The target was an ester cyclase from the archaeal family Haloarculaceae, and the sequence used may represent one domain of the protein. The binding site combined several loops, rich in prolines and acidic residues, with a helix bearing charged and nonpolar side chains.

Target sequence: MPEVTAEVENLIRDYERLWNEGNYAEIPTLAADSFVLHDPGYPETVRGRDAFETYLRELREGFPDFHVEIEDMATSGGTVMAKWTMTGTHEGEFAEIPPTGNSVELEGMDTVEIADGTVQEHRIYYDSRALFEQVGLTDE

Starting design, an 82-residue minibinder: HRRAREIIRRTERLIARVPDPDDRRFARRLLDAIAEAAFERFDRGEASEAQLEKSMRNAEVLVSNLIAQFEREQRERDRRRQ

Modelled complex:
Amino acid sequence: MPEVTAEVENLIRDYERLWNEGNYAEIPTLAADSFVLHDPGYPETVRGRDAFETYLRELREGFPDFHVEIEDMATSGGTVMAKWTMTGTHEGEFAEIPPTGNSVELEGMDTVEIADGTVQEHRIYYDSRALFEQVGLTDE
Amino acid sequence: HRRAREIIRRTERLIARVPDPDDRRFARRLLDAIAEAAFERFDRGEASEAQLEKSMRNAEVLVSNLIAQFEREQRERDRRRQ
Repeated sequence: MPEVTAEVENLIRDYERLWNEGNYAEIPTLAADSFVLHDPGYPETVRGRDAFETYLRELREGFPDFHVEIEDMATSGGTVMAKWTMTGTHEGEFAEIPPTGNSVELEGMDTVEIADGTVQEHRIYYDSRALFEQVGLTDE
Repeated sequence: HRRAREIIRRTERLIARVPDPDDRRFARRLLDAIAEAAFERFDRGEASEAQLEKSMRNAEVLVSNLIAQFEREQRERDRRRQ
């Protein structure tokens, strides 16, 4: 089983901190110029560093207490695969949905492509129905 | 607000093709929630017509993503039963 190198571990730790702390000045050291992020709950593909900063700011505007915990991780070549839990309180607008005040706890997975010491592409996978149900869009 | 309403109708047609009625209702609720909020901001003068149209384009994308997820879930259920 391939081990995560210290360099990859440091990058992923700093990348996770970016999401949890919103230290956007770190983006150029963590994400490639050609960075791409896919989030099924966001209406655009996030392309480039500026768009990534905008995405993260919108995420934290919607969920000021946003927190993600990486629970398990594996690597294959330049790909990091992770299982995570996200928590937050929907206190602002996110993805066109006005704040509901509801708490969310969402499990998911992602793939992170790493090259040249930076993240190149990030794909996020989670149950979009679960997200929308928890913020308040139920089948009532 | 012709363009925003045209996008809504287009999104409704996507929803109508979803075979499961519970899934259709859920997708419709997502569309309605976004549309209601977007038109309220527009009616209060807090959003431009262009912003209203953008909100409705965003809703279409999010509904499309949700529908794609419904299709993946159905395929997974079918695979496990086979």

The binder met the target through its second and third helices. Helix 2 ran from the target's Arg129 and Phe132 to its loop around Glu96, while helix 3 crossed the target's Pro40–Glu44 loop and reached Asp127 and Ser128. Each variant was built on the current lead, initially the starting design, and compared with it. All structures and effects were computed, and none was measured by experiment.

## Variant 1: L62H and Q69Y

L62H with Q69Y scored far below the starting design. The binder's Leu62 had rested against the target's Gly41, Tyr42, Pro43 and Ala95, and its Gln69 had hydrogen-bonded to the target's Asp127 and Ser128. The variant could not be docked reliably. A polar ring in a largely nonpolar niche, or a bulky ring replacing an amide, could each have been responsible.

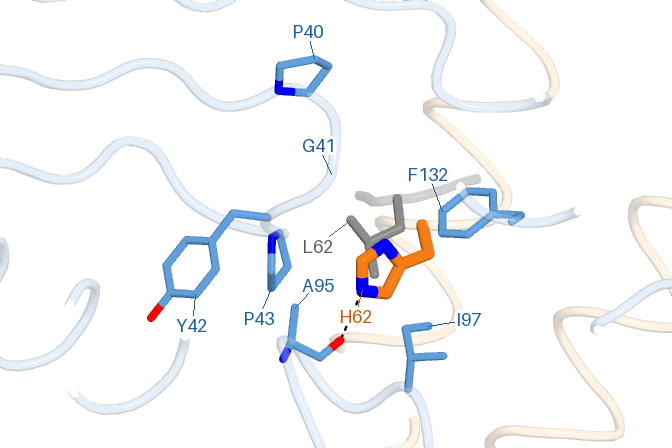
L62H near the target's Tyr42, Pro43 and Ala95, with the old side chain gray, the new one orange and target residues blue. These views use one predicted model apiece and draw its polar contacts as dashes; the text goes by what most predictions agree on, which may be fewer bonds.

## Variant 2: R29Y, L30Y and R41K

R29Y, L30Y and R41K were together predicted to be tolerated, leaving the current lead in place. On helix 2, position 29 traded a hydrogen bond to the target's Thr138 backbone for contact with Asp139. The binder's Tyr30 still touched the target's Phe132 but met Ile97 instead of Leu137, and the binder's Lys41 paired with the target's Glu93 but not Glu96. Gains and losses apparently balanced.

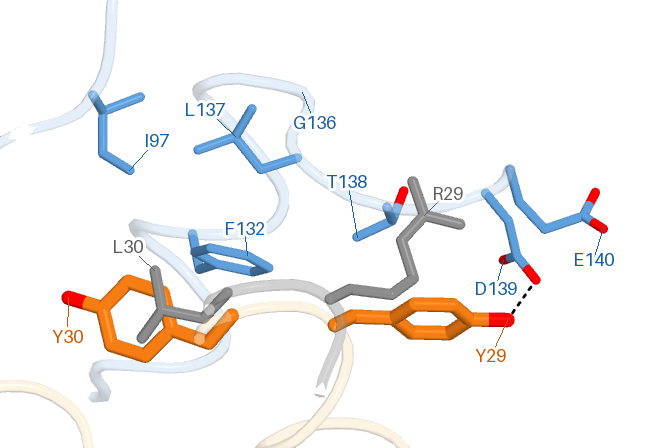
R29Y and L30Y beside the target's Ile97, Phe132, Leu137 and Asp139.

## Variant 3: L30Q, L66V and F70Y

The predicted effect of L30Q, L66V and F70Y was strongly negative. The binder's Leu30 had lain against the target's Phe132 and Leu137, while its Leu66 and Phe70 had touched the target's Ser128 and Arg129, respectively. No dependable pose emerged. Burying an amide among nonpolar groups was one plausible cost, although the edits could not be separated.

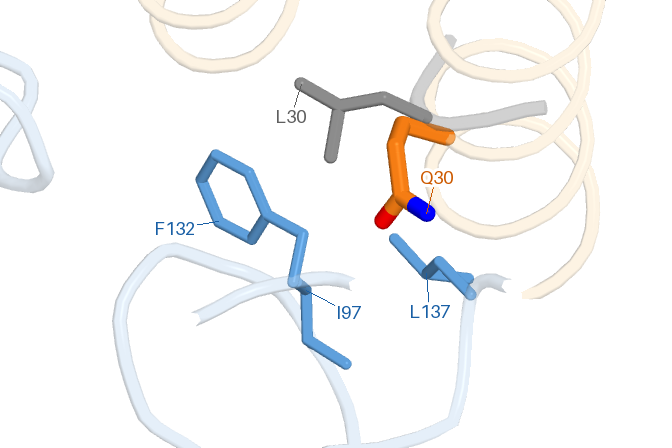
L30Q, overlaid on the earlier design's pose, with the target's Ile97, Phe132 and Leu137.

## Variant 4: H1P and R29L

H1P and R29L were predicted to stabilize the complex, and both were carried into a new current lead. Position 1, at the binder's tip, made no lasting target contact before or after. The binder's Leu29 gave up arginine's backbone hydrogen bond and settled against the target's Leu137, Thr138 and Asp139. This nonpolar contact was the likelier source of the gain, though it was not tested alone.

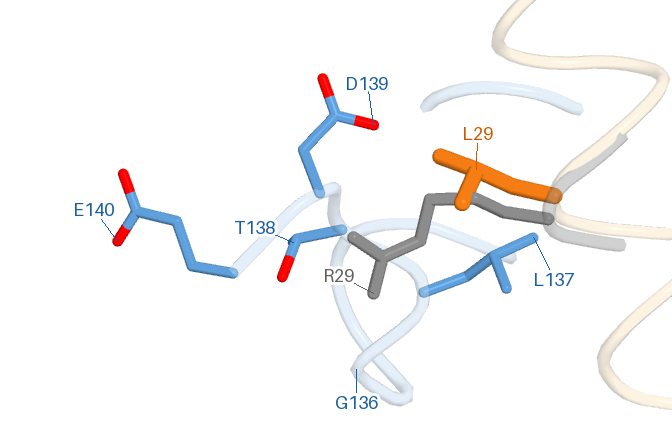
R29L against the target's Leu137, Thr138 and Asp139.

## Variant 5: L29R and N65Q

With L29R and N65Q, predicted affinity was lower. On helix 3, Gln65 preserved asparagine's hydrogen bond to the target's Pro40 backbone. The binder's restored Arg29 touched the target's Leu137 and Asp139 but lost Thr138, suggesting again that leucine suited this loop better.

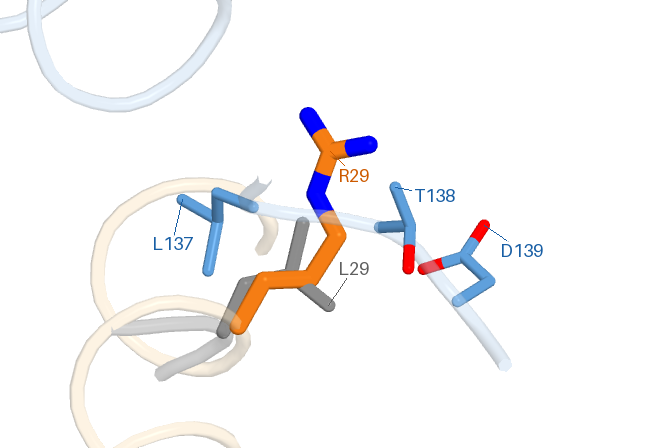
L29R with the target's Leu137, Thr138 and Asp139.

## Variant 6: R25Y, L62A and L66I

R25Y, L62A and L66I were predicted to be severely damaging. The binder's Arg25 had only grazed the target's Asp139, and its Leu66 had leaned on the target's Arg129. With no credible pose, the cause remained uncertain, but alanine at binder position 62 would probably have left a gap beside the target's Tyr42 and Pro43.

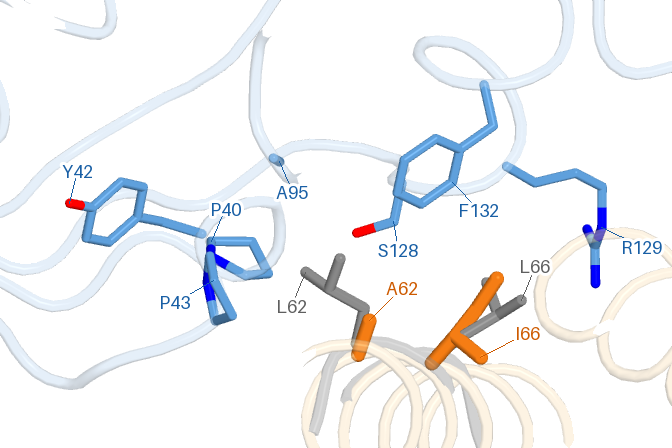
L62A and L66I, superimposed on the earlier design's pose, near the target's Tyr42, Pro43 and Arg129.

## Variant 7: I34N and L62V

The pair I34N and L62V scored far below the current lead. The binder's Ile34, on helix 2, had contacted the target's Glu96 and Ile97, and asparagine offered less nonpolar surface there. Valine at binder position 62 stayed hydrophobic but may have lacked leucine's reach. The binding mode was unresolved, so either edit could have been responsible.

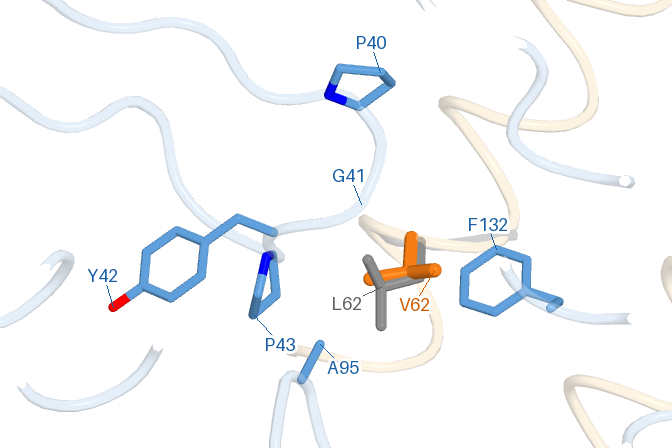
L62V, placed on the earlier design's pose, among the target's Gly41, Tyr42, Pro43 and Ala95.

## Variant 8: N65H

N65H left predicted affinity essentially unchanged and was not adopted. The binder's histidine made the same hydrogen bond to the target's Pro40 backbone as asparagine had, so one donor appeared to substitute for another.

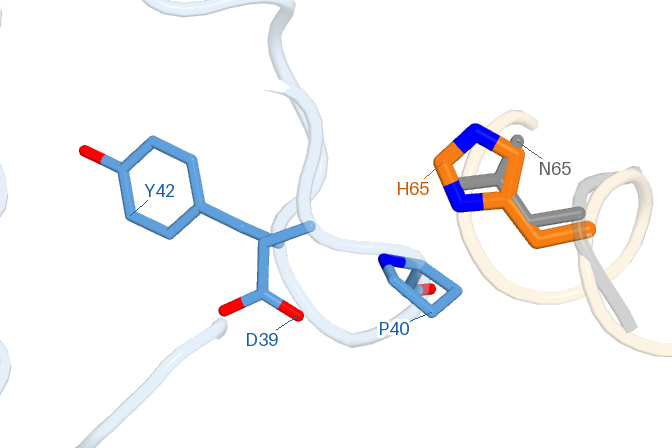
N65H beside the target's Asp39, Pro40 and Tyr42.

## Variant 9: F26Y

F26Y was predicted to destabilize the complex. The binder's Phe26, on helix 2, had nestled among the target's Arg129, Phe132, Glu133 and Leu137. Tyrosine gained a hydrogen bond to Glu133 but lost contact with Phe132 and Leu137. The polar bond evidently did not repay the lost hydrophobic packing.

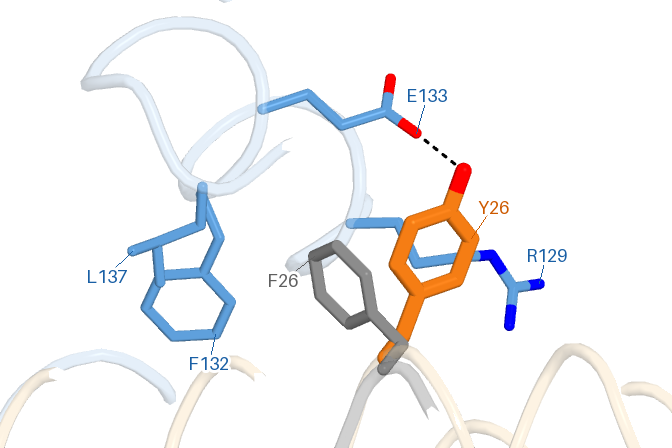
F26Y among the target's Arg129, Phe132, Glu133 and Leu137.

## Variant 10: F26R and L30Q

Predicted affinity was much lower with F26R and L30Q. The original binder residues, one helical turn apart, had jointly covered the target's Phe132 and Leu137. The modelled placement became unreliable, plausibly because polar groups now faced this hydrophobic patch and the new arginine lay near the target's Arg129.

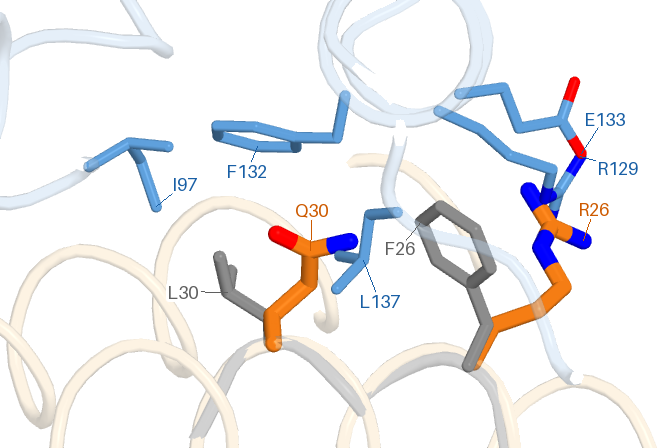
F26R and L30Q, mapped onto the earlier design's pose, with the target's Arg129, Phe132 and Leu137.

## Variant 11: F26V and R81N

F26V with R81N had a negative predicted effect. Position 81, near the binder's end, had no persistent target contact in either form. The binder's Val26 retained only the target's Arg129, although its Leu66 picked up the target's Phe132. Valine was probably too small to replace the aromatic ring.

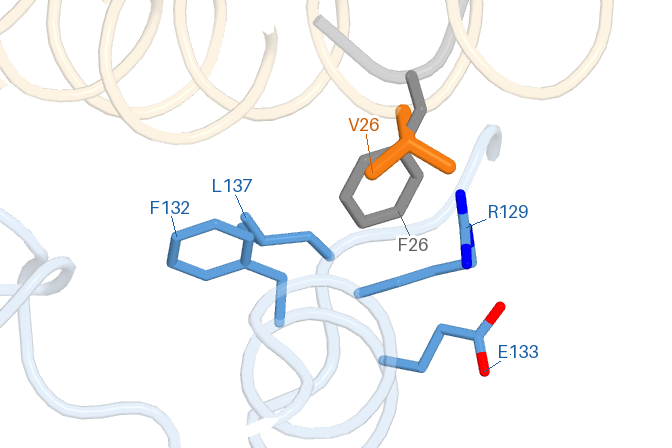
F26V facing the target's Arg129, Phe132, Glu133 and Leu137.

## Variant 12: V61S

V61S scored about level with the current lead and was set aside. Like valine, the serine on helix 3 touched the target's Pro43, and it added a hydrogen bond to that residue's backbone. The bond may merely have offset the cost of removing water from the hydroxyl.

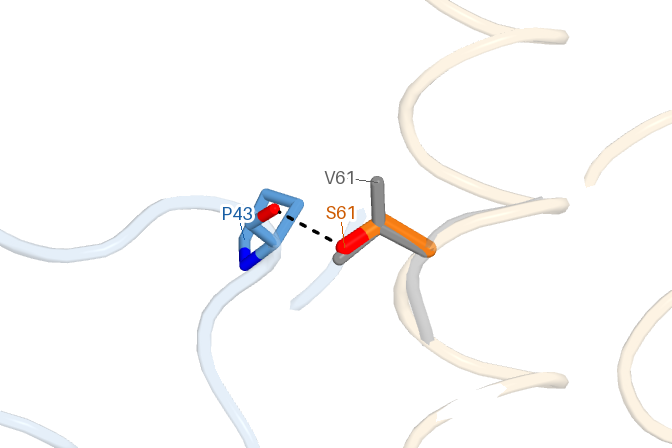
V61S next to the target's Pro43.

## Variant 13: A33N and I34H

A33N and I34H were predicted to be damaging. The binder's Asn33 contacted the target's Leu137 more fully than alanine had, while its His34 touched the target's Ile97 and hydrogen-bonded to the Ala95 backbone. Farther along helix 2, however, Ala37 lost the target's Pro98, and Arg41 lost its salt bridges to the target's Glu93 and Glu96. The larger side chains may have displaced this end of the helix.

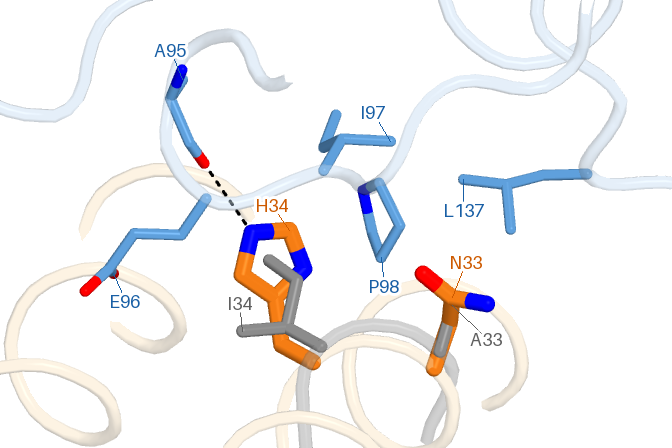
A33N and I34H near the target's Ala95, Glu96, Ile97 and Leu137.

## Variant 14: N65K

N65K was predicted to be advantageous, and the variant became the current lead. Where asparagine had bonded to the target's Pro40 backbone, the binder's lysine lay along Pro40 and hydrogen-bonded to the backbone of the target's Asp39 and Tyr42. Its long, flexible chain and charged amine probably engaged this loop in a way that asparagine, glutamine and histidine had not.

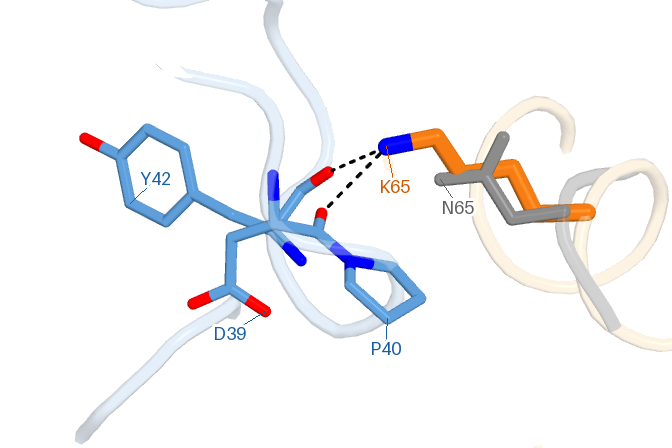
N65K at the target's Asp39, Pro40 and Tyr42.

## Variant 15: L29Y and L30Q

The predicted effect of L29Y and L30Q was sharply negative. The binder's leucines had touched the target's Thr138 and its Phe132–Leu137 patch, respectively, and no trustworthy pose remained. Tyr29 had been tolerated in variant 2, whereas Gln30 had repeatedly accompanied a loss of pose, so suspicion fell on the glutamine.

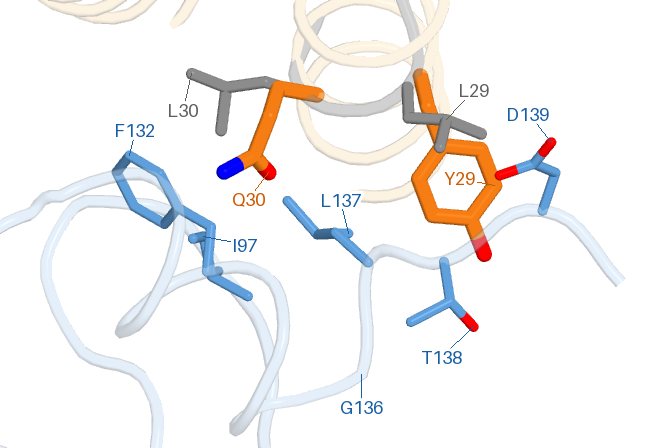
L29Y and L30Q, overlaid on the earlier design's pose, with the target's Phe132, Leu137 and Thr138.

## Variant 16: F26D and L29K

F26D and L29K were predicted to destabilize the complex greatly. The binder's Lys29 formed a salt bridge with the target's Asp139. Its Asp26, however, gave up phenylalanine's packing, touched the target's Thr138 instead and brought negative charge close to the target's Glu133. Repulsion and lost hydrophobic contact probably outweighed the new ion pair.

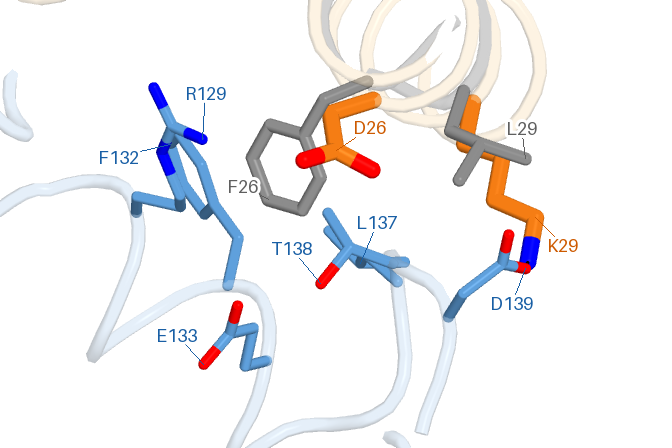
F26D and L29K near the target's Phe132, Glu133, Leu137 and Asp139.

## Variant 17: F42Y, V61S and E73Q

F42Y, V61S and E73Q scored above the current lead, and all were carried forward. Binder position 42 stayed clear of the target, and the binder's Ser61 again bonded to the target's Pro43 backbone. On helix 3, Gln73 removed a negative charge near the target's Asp127, while the binder's Asp22 gained a salt bridge to the target's Arg129. Since V61S alone had been neutral, relief of repulsion was the likeliest explanation, though it was not isolated.

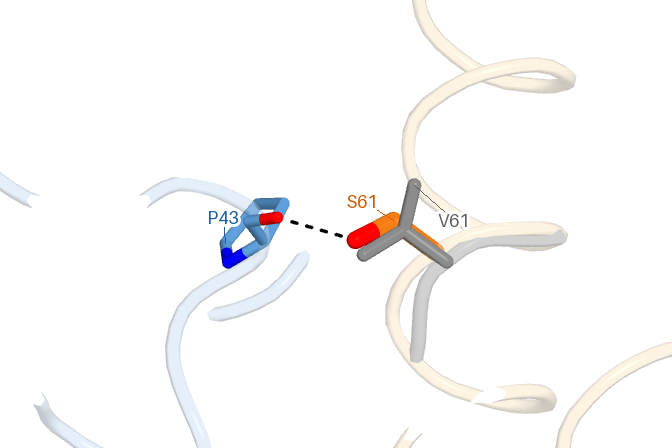
V61S beside the target's Pro43.

## Variant 18: L29R, K65R and Q69E

L29R, K65R and Q69E gave much lower predicted affinity. The binder's Arg65 reproduced lysine's contacts, but its Arg29 only brushed the loop that leucine had covered. The binder's Glu69 lost glutamine's hydrogen bonds to the target's Asp127 and Ser128 and set a like charge beside Asp127. The changes at positions 29 and 69 therefore seemed the probable causes.

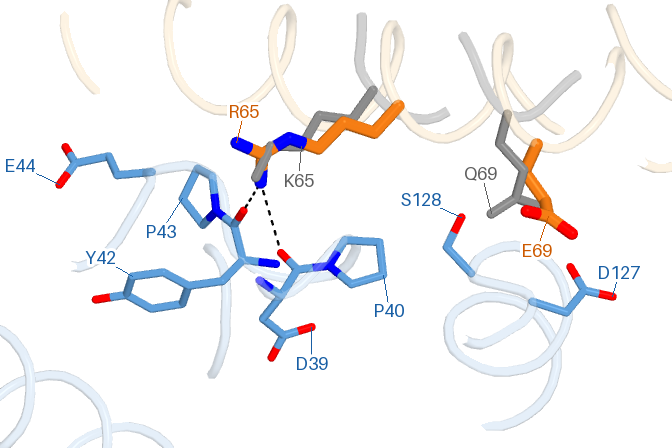
K65R and Q69E with the target's Asp39, Tyr42, Asp127 and Ser128.

## Variant 19: L66Y

L66Y scored below the current lead. The tyrosine on helix 3 kept leucine's contact with the target's Arg129 and added a hydrogen bond to it. However, the binder's Gln69 lost its bonds to the target's Asp127 and the Ser128 backbone, and the binder's Phe26 parted from the target's Leu137. The larger ring apparently disturbed its neighbors.

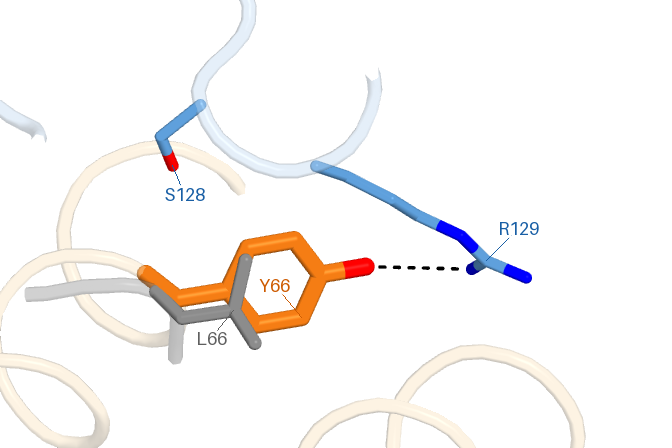
L66Y near the target's Ser128 and Arg129.

## The final design and its target

Variant 17 was the best design overall, carrying H1P, R29L, F42Y, V61S, N65K and E73Q. It scored far above the starting design, and its interface was predicted with confidence.

Final sequence: PRRAREIIRRTERLIARVPDPDDRRFARLLLDAIAEAAFERYDRGEASEAQLEKSMRNAESLVSKLIAQFERQQRERDRRRQ

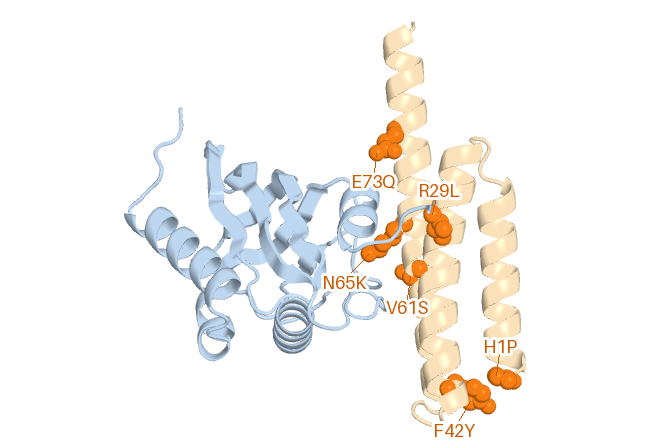
The whole final complex, with the target pale blue, the binder pale orange and side chains that differ from the start as orange spheres.

The predictions favored a hydrophobic center, with the binder's Phe26 and Leu30 over the target's Phe132 and Leu137, and its Leu29 alongside. The binder's Leu62 appeared to need its full size against the target's Tyr42, Pro43 and Ala95. The evidence was most direct for Phe26, since the other positions were changed only in combination.

Around this center, the predictions favored lysine at binder position 65 to reach the target's loop backbone, and neutral amides at binder positions 69 and 73 near the target's Asp127. The binder's Ile34 and Leu66 were best retained, along with the salt bridges from its Arg41. The predictions disfavored small or strongly polar side chains in the center, acids beside the target's Asp127 or Glu133, and bulkier residues that gained a hydrogen bond at the expense of neighboring contacts.